# Designing an antibody against a DUF4280 protein

The surface this antibody Fv covers on its target, a bacterial DUF4280 domain-containing protein, is made mostly of loops, with exposed hydrophobic side chains flanked by charged ones. Every structure and effect on binding described here comes from computation, not experiment.

Target: MKPLLIQGTMLKCSFGSAPAPLMVLPDKKVNSMLPVAVSADHVPFLNILPFGMCSNPANPMVMAATAAAMGALTPVPCIPCTAEAWSGACGKVKVKGKPALNLDARLNCLYGGSIQAAAPMQPTVLL

Starting antibody: VH: QVQLVESGAEVKKPGSSVKVSCKASGGSIDDDFVSWVRQAPGQGPEWMGGIVPNSDVTKYAPKFQGRVTITADDFAGTVYMELSSLRSEDTAMYYCAKTEGIDLRYGMDVWGKGTTVTVSS VL: QSVLTQPPSVSAAPGQKVTISCSGSSSNIGFDKVSWYQQLPGTAPKLLIYDNNKRPSGIPDRFSGSKSGTSATLGITGLQTGDEADYYCGTLQLLDGLEFVFGGGTKLTVL

The two are predicted to dock like this:
């Protein structure tokens, strides 16, 4: 079984300039310091934080900034446009009735980015 | 099935604070995004912010950042909104409203009847 | 000066169709999903449409929603005198964090 994603797991976006931590909202009724992420943990700015700057030329804001810069590709601040739930979640493990996330989980941004857990050698694991 | 009831109407002086409560009945709001929305006379609604009670995660509209504090009671199914440094333009109807779940994109499907806050000297 | 622009008023006779527009930008309607609210005189707003075009239970199918680009539209067919109300669009604005914004509102008069 692959490792589950938990609160604070570093995520990366294929067009993002920086990783960001996955936010799993705490549950006061469950005494857990590091709650496990589930497929529903995809809400912008609640679960999914900006990945620094977005460099996707297909992003309309990048297109506009690039046009204003006379064609020089110009990244813009990331807005994590994550309308749909995570895919590739582990169906065998559930938390609150929803599939838990593991390293295979994938999340799409409507601005064209692909979001996933950072490589298996995440800084928090190595420490 | 969930019903939301705000606390009673209040009359306040400029410069003071008001704290309005929103009590849920007929179901739980603990895992829902509970918003505060105000509406001045003759104006449209204005989202102030909200909270997910079971997690204490809050979000505030930039206009109200620094003046509004939204909190939740751990066990009573009650959410509070405190607005400080009151001015006459804060005179409005104040509503609590909730979304099913934490994703505001599904709309605010349950609203309280509202409560009036009047700020006058 | 609402972030979401709606016509201030619309009117039509009973039985007719009306549409109410809501104009936004790429940081709200162009990105995200639109909800619509009805406010009858002296009452709280009521959710009519969510997720651009879905109706909550109990909302008749003569209410419809659509979205194209940075604009959204509420449609009302078979207009009734009881539809006379204020109508508001709403959506997330994702510029510097999570914010919900309402349109300025449209007063519907049924003649």
């Amino acid at each position: 079984m692959k490792p589950l994603l938990i609160q604070g797991t570093m995520l990366k976006c294929s067009f993002g300039s920086a990783p960001a931590p996955l936010m799993v909202l705490p549950d006061k009724k469950v005494n857990s310091m590091l709650p496990v992420a589930v497929s529903a943990d995809h809400v912008p700015f609640l679960n999914i934080l900006p990945f620094g700057m977005c460099s996707n030329p297909a992003n309309p804001m990048v297109m506009a900034a690039t046009a204003a810069a006379m064609g020089a590709l110009t990244p813009v601040p990331c807005i994590p446009c994550t309308a749909e739930a995570w895919s590739g979640a582990c169906g065998k493990v559930k938390v609150k009735g929803k599939p838990a996330l593991n390293l295979d989980a994938r999340l799409n941004c409507l601005y064209g980015g692909s979001i996933q857990a950072a490589a298996p050698m995440q800084p928090t694991v190595l420490l | 099935q969930v019903q939301l009831v705000e606390s009673g109407a209040e009359v306040k002086k400029p410069g003071s604070s008001v704290k309005v409560s929103c009590k849920a009945s007929g179901g739980s709001i603990d895992d829902d995004f509970v918003s505060w929305v105000r509406q001045a006379p003759g104006q449209g609604p204005e989202w102030m912010g909200g909270i997910v009670p079971n997690s204490d995660v809050t979000k505030y509209a930039p206009k109200f950042q620094g003046r509004v504090t939204i909190t939740a009671d751990d066990f009573a199914g009650t959410v509070y909104m405190e607005l400080s440094s009151l001015r006459s333009e804060d005179t409005a109807m104040y509503y609590c409203a909730k979304t099913e779940g934490i994703d505001l994109r599904y709309g605010m499907d349950v609203w309280g009847k509202g409560t009036t806050v009047t700020v006058s000297s | 000066q609402s972030v979401l622009t709606q016509p201030p008023s619309v009117s039509a006779a009973p039985g007719q169709k009306v549409t109410i527009s809501c104009s936004g930008s790429s940081s709200n309607i162009g990105f995200d999903k639109v909800s619509w609210y009805q406010q009858l005189p002296g009452t709280a707003p009521k959710l009519l449409i969510y997720d651009n075009n879905k109706r909550p239970s109990g909302i008749p199918d003569r209410f419809s929603g659509s979205k194209s680009g940075t604009s959204a539209t509420l449609g009302i067919t078979g207009l009734q005198t009881g539809d006379e109300a204020d109508y508001y669009c709403g959506t997330l604005q994702l510029l510097d964090g999570l914010e919900f914004v309402f349109g300025g509102g449209t007063k519907l008069t049924v003649l």

Numbering runs sequentially along each chain. Antibody residues are marked VH or VL, and unmarked ones belong to the target. Each design edits the best one so far, the parent sequence, and is compared with it.

## CDR-H3 and the light-chain loops

What happens with VH Ile102 to Tyr and VL Lys33 to His? Computed binding goes up, and both edits are kept. In CDR-H3, the tyrosine gives up Val43 but still lies against Leu25 and Leu46, adding a hydrogen bond to Asp41 that isoleucine cannot make. In CDR-L1, the histidine hydrogen-bonds to the backbone of Ala83, which the lysine only grazed. Either edit could account for the gain.

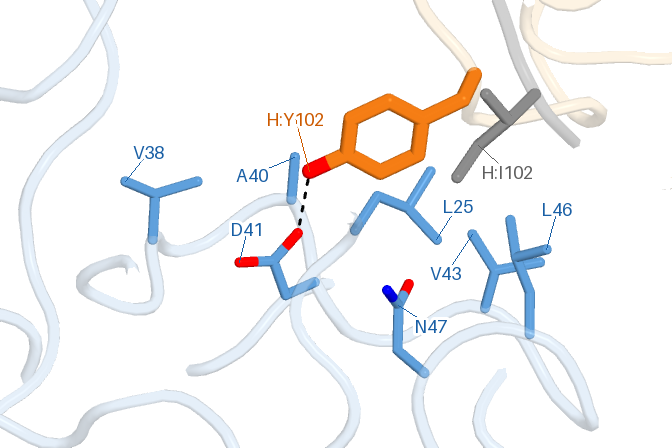
VH Ile102 to Tyr near Leu25, Asp41 and Leu46, with the old side chain gray, the new one orange and target residues blue. Only one of the repeated predictions is pictured each time, with dashes for its possible hydrogen bonds; a bond that most other predictions lack is treated as absent in the text.

How do VH Tyr102 to Lys and VL Leu98 to Ile fare? Predicted affinity falls sharply, and no reliable pose emerges. A charged lysine plausibly suits Leu25 and Leu46 poorly, though the CDR-L3 edit, beside Phe45, may contribute.

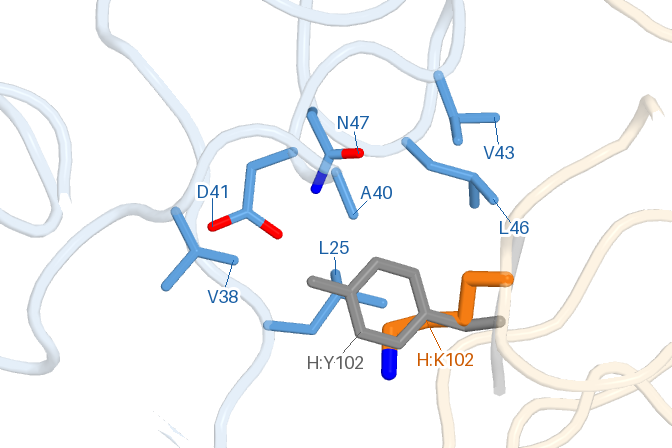
VH Tyr102 to Lys near Leu25, Asp41 and Leu46.

## CDR-H2 and its partner loops

What about VH Ser55 to Leu with VL Phe31 to Tyr? The predicted effect is strongly negative. The leucine meets Leu25 and Pro26 as the serine did, but neighbouring VH Asn54 loses its hydrogen bond to Asp27, suggesting that extra bulk disturbs CDR-H2. The tyrosine keeps Cys81 and loses Leu110.

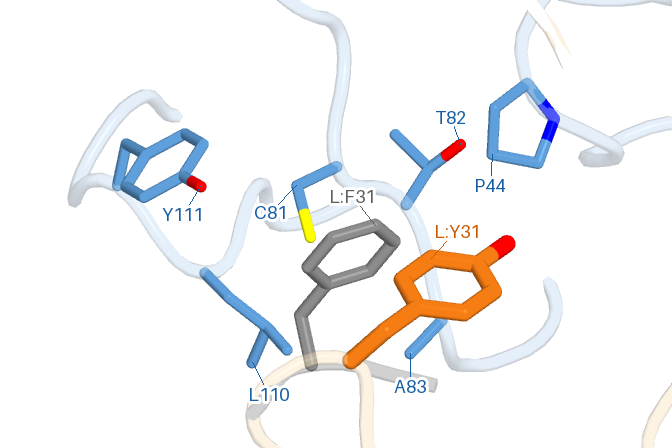
VL Phe31 to Tyr near Cys81 and Leu110.

And VL Phe31 to Arg with VL Gly97 to Thr? This design is expected to be a stronger binder and becomes the parent sequence. Arginine also loses Leu110, but lies along Ile79 and Cys81 and hydrogen-bonds to Tyr111. Its long stem and polar tip seem suited to this mixed surface. The threonine, like the glycine, only brushes Phe45.

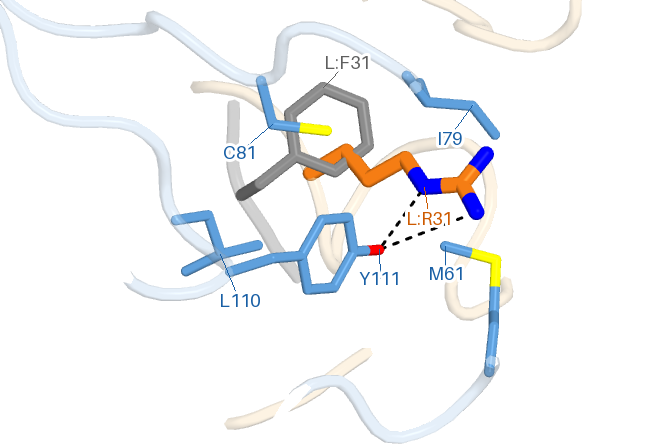
VL Phe31 to Arg near Ile79, Cys81 and Tyr111.

What follows from VH Asn54 to Ile and VH Tyr106 to Lys? Computed binding is about level, so the parent sequence stays. Isoleucine cannot hydrogen-bond to Asp27, but preserves the backbone-to-backbone bond with Lys28. Neither side chain at VH 106 makes lasting contact with the target.

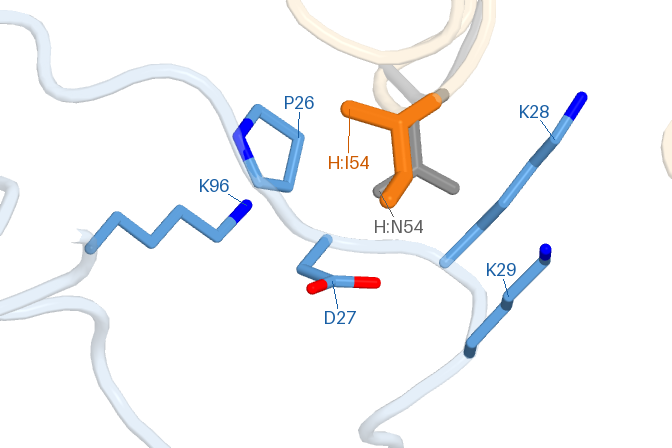
VH Asn54 to Ile near Asp27, Lys28 and Lys29.

How does the interface take VH Val57 to Gln and VL Leu94 to Tyr? Predicted affinity drops steeply. Glutamine adds Leu46 to its contact with Leu25, while tyrosine extends beyond Pro44 and Phe45 to Ile79 and Cys81. Yet VH Asp103 loses its hydrogen bond to His42, so the larger side chains may shift the fit.

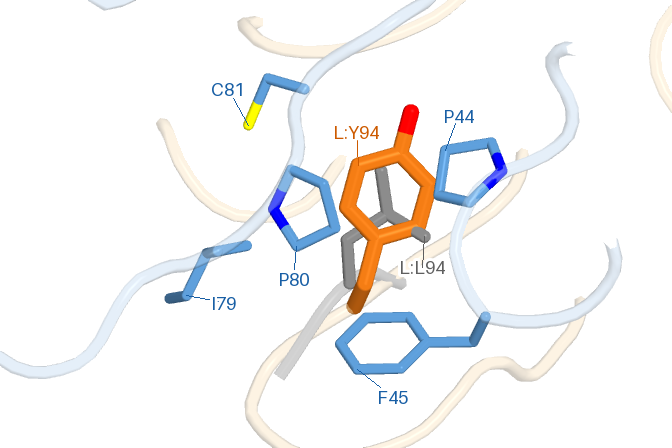
VL Leu94 to Tyr near Pro44, Phe45, Ile79 and Cys81.

What if VH Asn54 to Ile is paired with VL Phe100 to Tyr? The predicted effect is negative. The Asp27 hydrogen bond disappears again, now along with the isoleucine's contact with Lys29. VL 100 has no steady target contact before or after, so its role is unclear.

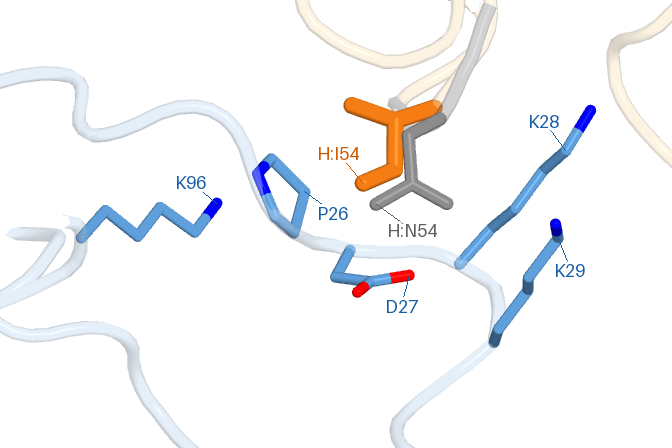
VH Asn54 to Ile near Pro26, Asp27, Lys28 and Lys29.

## Along CDR-H2 and CDR-H3

What comes of VH Ser55 to Asp and VH Tyr102 to Leu? Computed binding goes far down, with no dependable pose. Leucine cannot supply the hydrogen bond to Asp41, and aspartate would put a charge beside nonpolar Leu25 and Pro26. Either could be responsible.

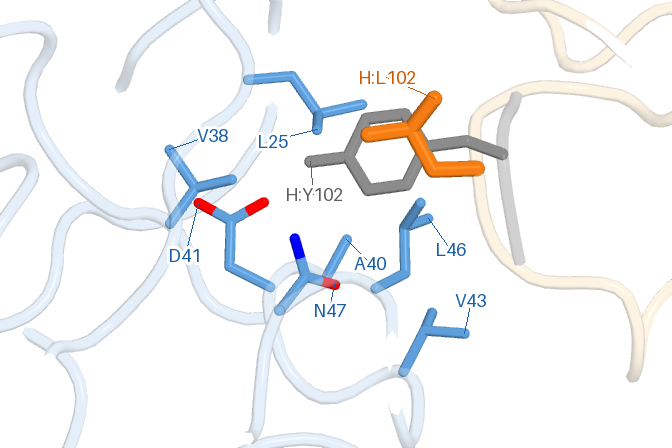
VH Tyr102 to Leu, laid onto the parent's pose, near Leu25, Asp41 and Leu46.

What do VH Arg105 to Gln and VH Tyr106 to Lys do together? Predicted affinity rises, and both edits carry forward. The arginine's salt bridge to Glu84 gives way to glutamine resting against Pro44, while the lysine again finds no steady partner. Elsewhere, VH Phe75 gains contact with Lys28 and VL Leu98 with Val43. The shorter, neutral side chain may let the antibody settle better, but its effect is not isolated.

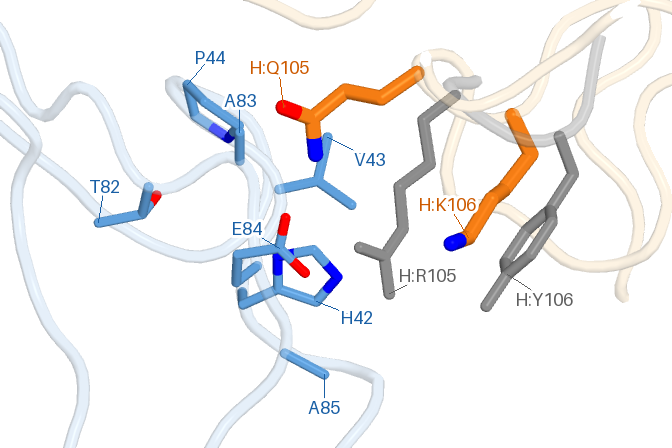
VH Arg105 to Gln and VH Tyr106 to Lys, with Pro44, Ala83 and Glu84.

Where do VH Ser55 to Asn and VH Tyr102 to Glu lead? The design is expected to be a much weaker binder, and its pose is uncertain. Glutamate would bring a negative charge toward Asp41 and remove the ring covering Leu25 and Leu46. Asparagine may also crowd the serine's site.

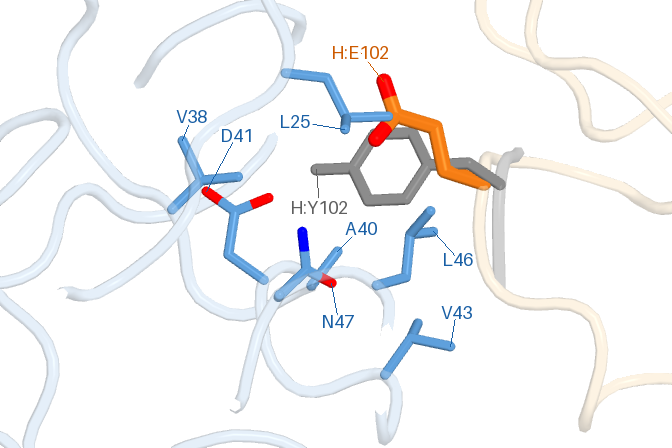
VH Tyr102 to Glu, laid onto the parent's pose, near Leu25, Asp41 and Leu46.

## The charged rim and the Phe45 loop

What is the effect of VH Asp31 to Gln with VL Leu94 to Asn? Computed binding goes down markedly. In CDR-H1, neutral glutamine still touches Lys96 but cannot form the salt bridge. Polar asparagine loses leucine's hold on Pro44 and Phase-matched Phe45 alike.

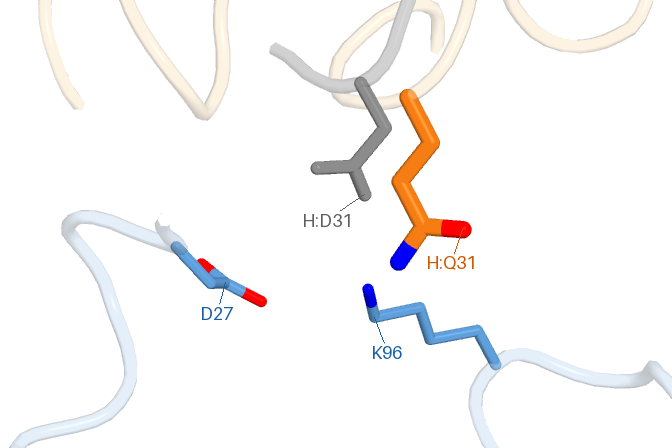
VH Asp31 to Gln near Asp27 and Lys96.

How about VH Asp56 to Ile and VL Leu94 to Ala? The predicted effect is large and negative. Isoleucine forfeits the salt bridge to Lys28 and hardly reaches it. Alanine keeps Phe45 but appears too short for Pro44.

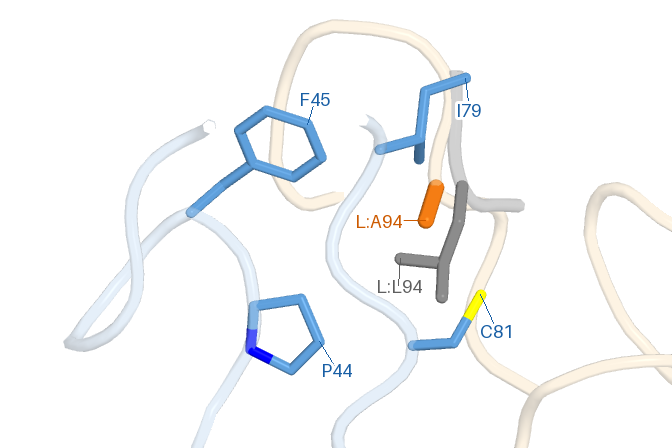
VL Leu94 to Ala near Pro44 and Phe45.

What happens with VH Asp30 to Glu and VL Leu98 to Glu? Predicted affinity falls a long way. The longer VH side chain retains the salt bridge to Lys29 but no longer nestles against it. The VL glutamate leaves Val43 for Phe45, a nonpolar neighbour that probably suits a charge badly.

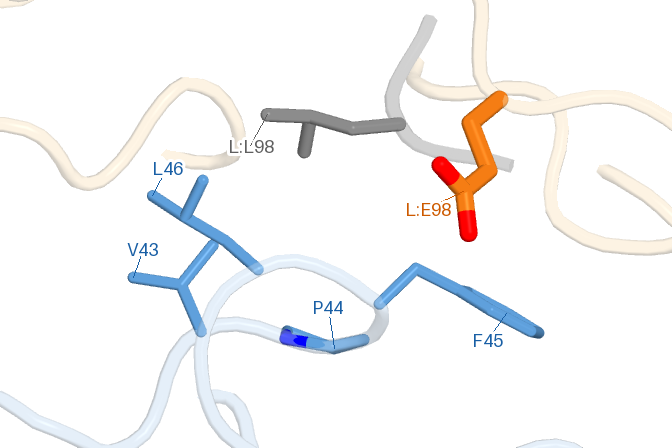
VL Leu98 to Glu near Val43 and Phe45.

And VH Ser55 to Ile with VL His33 to Leu? A much weaker binder is expected. Isoleucine still meets Leu25 and Pro26, but VH Asn54 loses its backbone-to-backbone bond with Lys28, again suggesting a disturbed loop. Leucine keeps Ala83 but cannot make the hydrogen bond that histidine forms with Glu84 in the parent sequence.

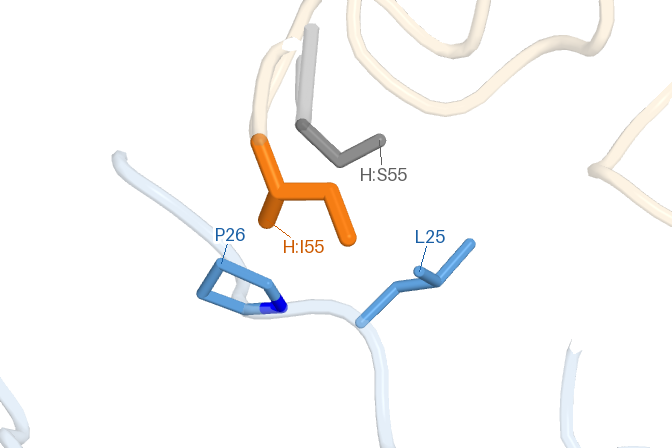
VH Ser55 to Ile near Leu25 and Pro26.

How do VH Asp103 to Leu and VL Thr97 to Tyr compare? Computed binding goes down. Leucine rests against Ala40 and His42, apparently a poor exchange for aspartate's hydrogen bond to His42 and contact with Val43. The tyrosine, despite its size, still only skims Phe45.

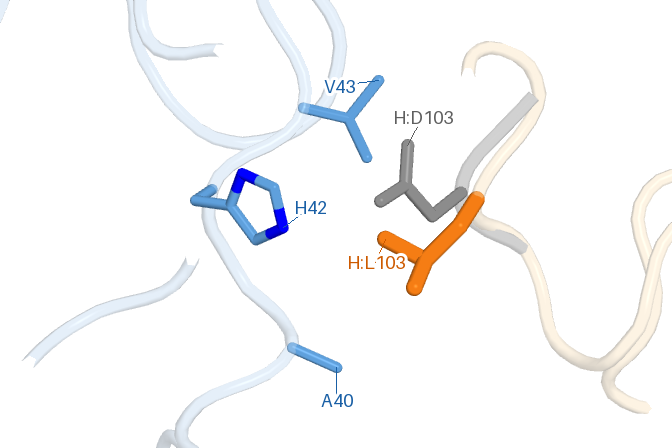
VH Asp103 to Leu near Ala40, His42 and Val43.

## What this surface wants

The best design carries VH Tyr102, Gln105 and Lys106 with VL Arg31, His33 and Thr97. Its modelled interface is confident, and its predicted affinity is far above that of the starting antibody.

Final antibody: VH: QVQLVESGAEVKKPGSSVKVSCKASGGSIDDDFVSWVRQAPGQGPEWMGGIVPNSDVTKYAPKFQGRVTITADDFAGTVYMELSSLRSEDTAMYYCAKTEGYDLQKGMDVWGKGTTVTVSS VL: QSVLTQPPSVSAAPGQKVTISCSGSSSNIGRDHVSWYQQLPGTAPKLLIYDNNKRPSGIPDRFSGSKSGTSATLGITGLQTGDEADYYCGTLQLLDTLEFVFGGGTKLTVL

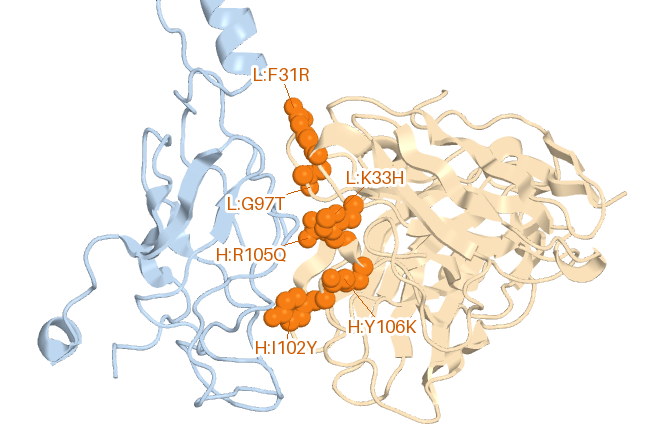
The final complex, with the target pale blue, the antibody pale orange and side chains that differ from the start as orange spheres.

Because edits come in pairs, preferences at single positions are inferences. At the centre, the predictions favor tyrosine at VH 102, covering Leu25 and Leu46 while bonding to Asp41, and a small serine at VH 55. Leucines at VL 94 and 98 suit the nonpolar stretch from Val43 to Phe45, with neutral VH Gln105 alongside.

Around the rim, they favor aspartates at VH 30, 31, 56 and 74 facing Lys29, Lys96 and Lys28. Hydrogen-bonding side chains fit at VH 103 for His42, VL 31 for Tyr111 and VL 33 for Glu84. They argue against enlarging VH 55, replacing VL Leu94, neutralizing the rim aspartates, or putting charge at VH 102 or VL 98.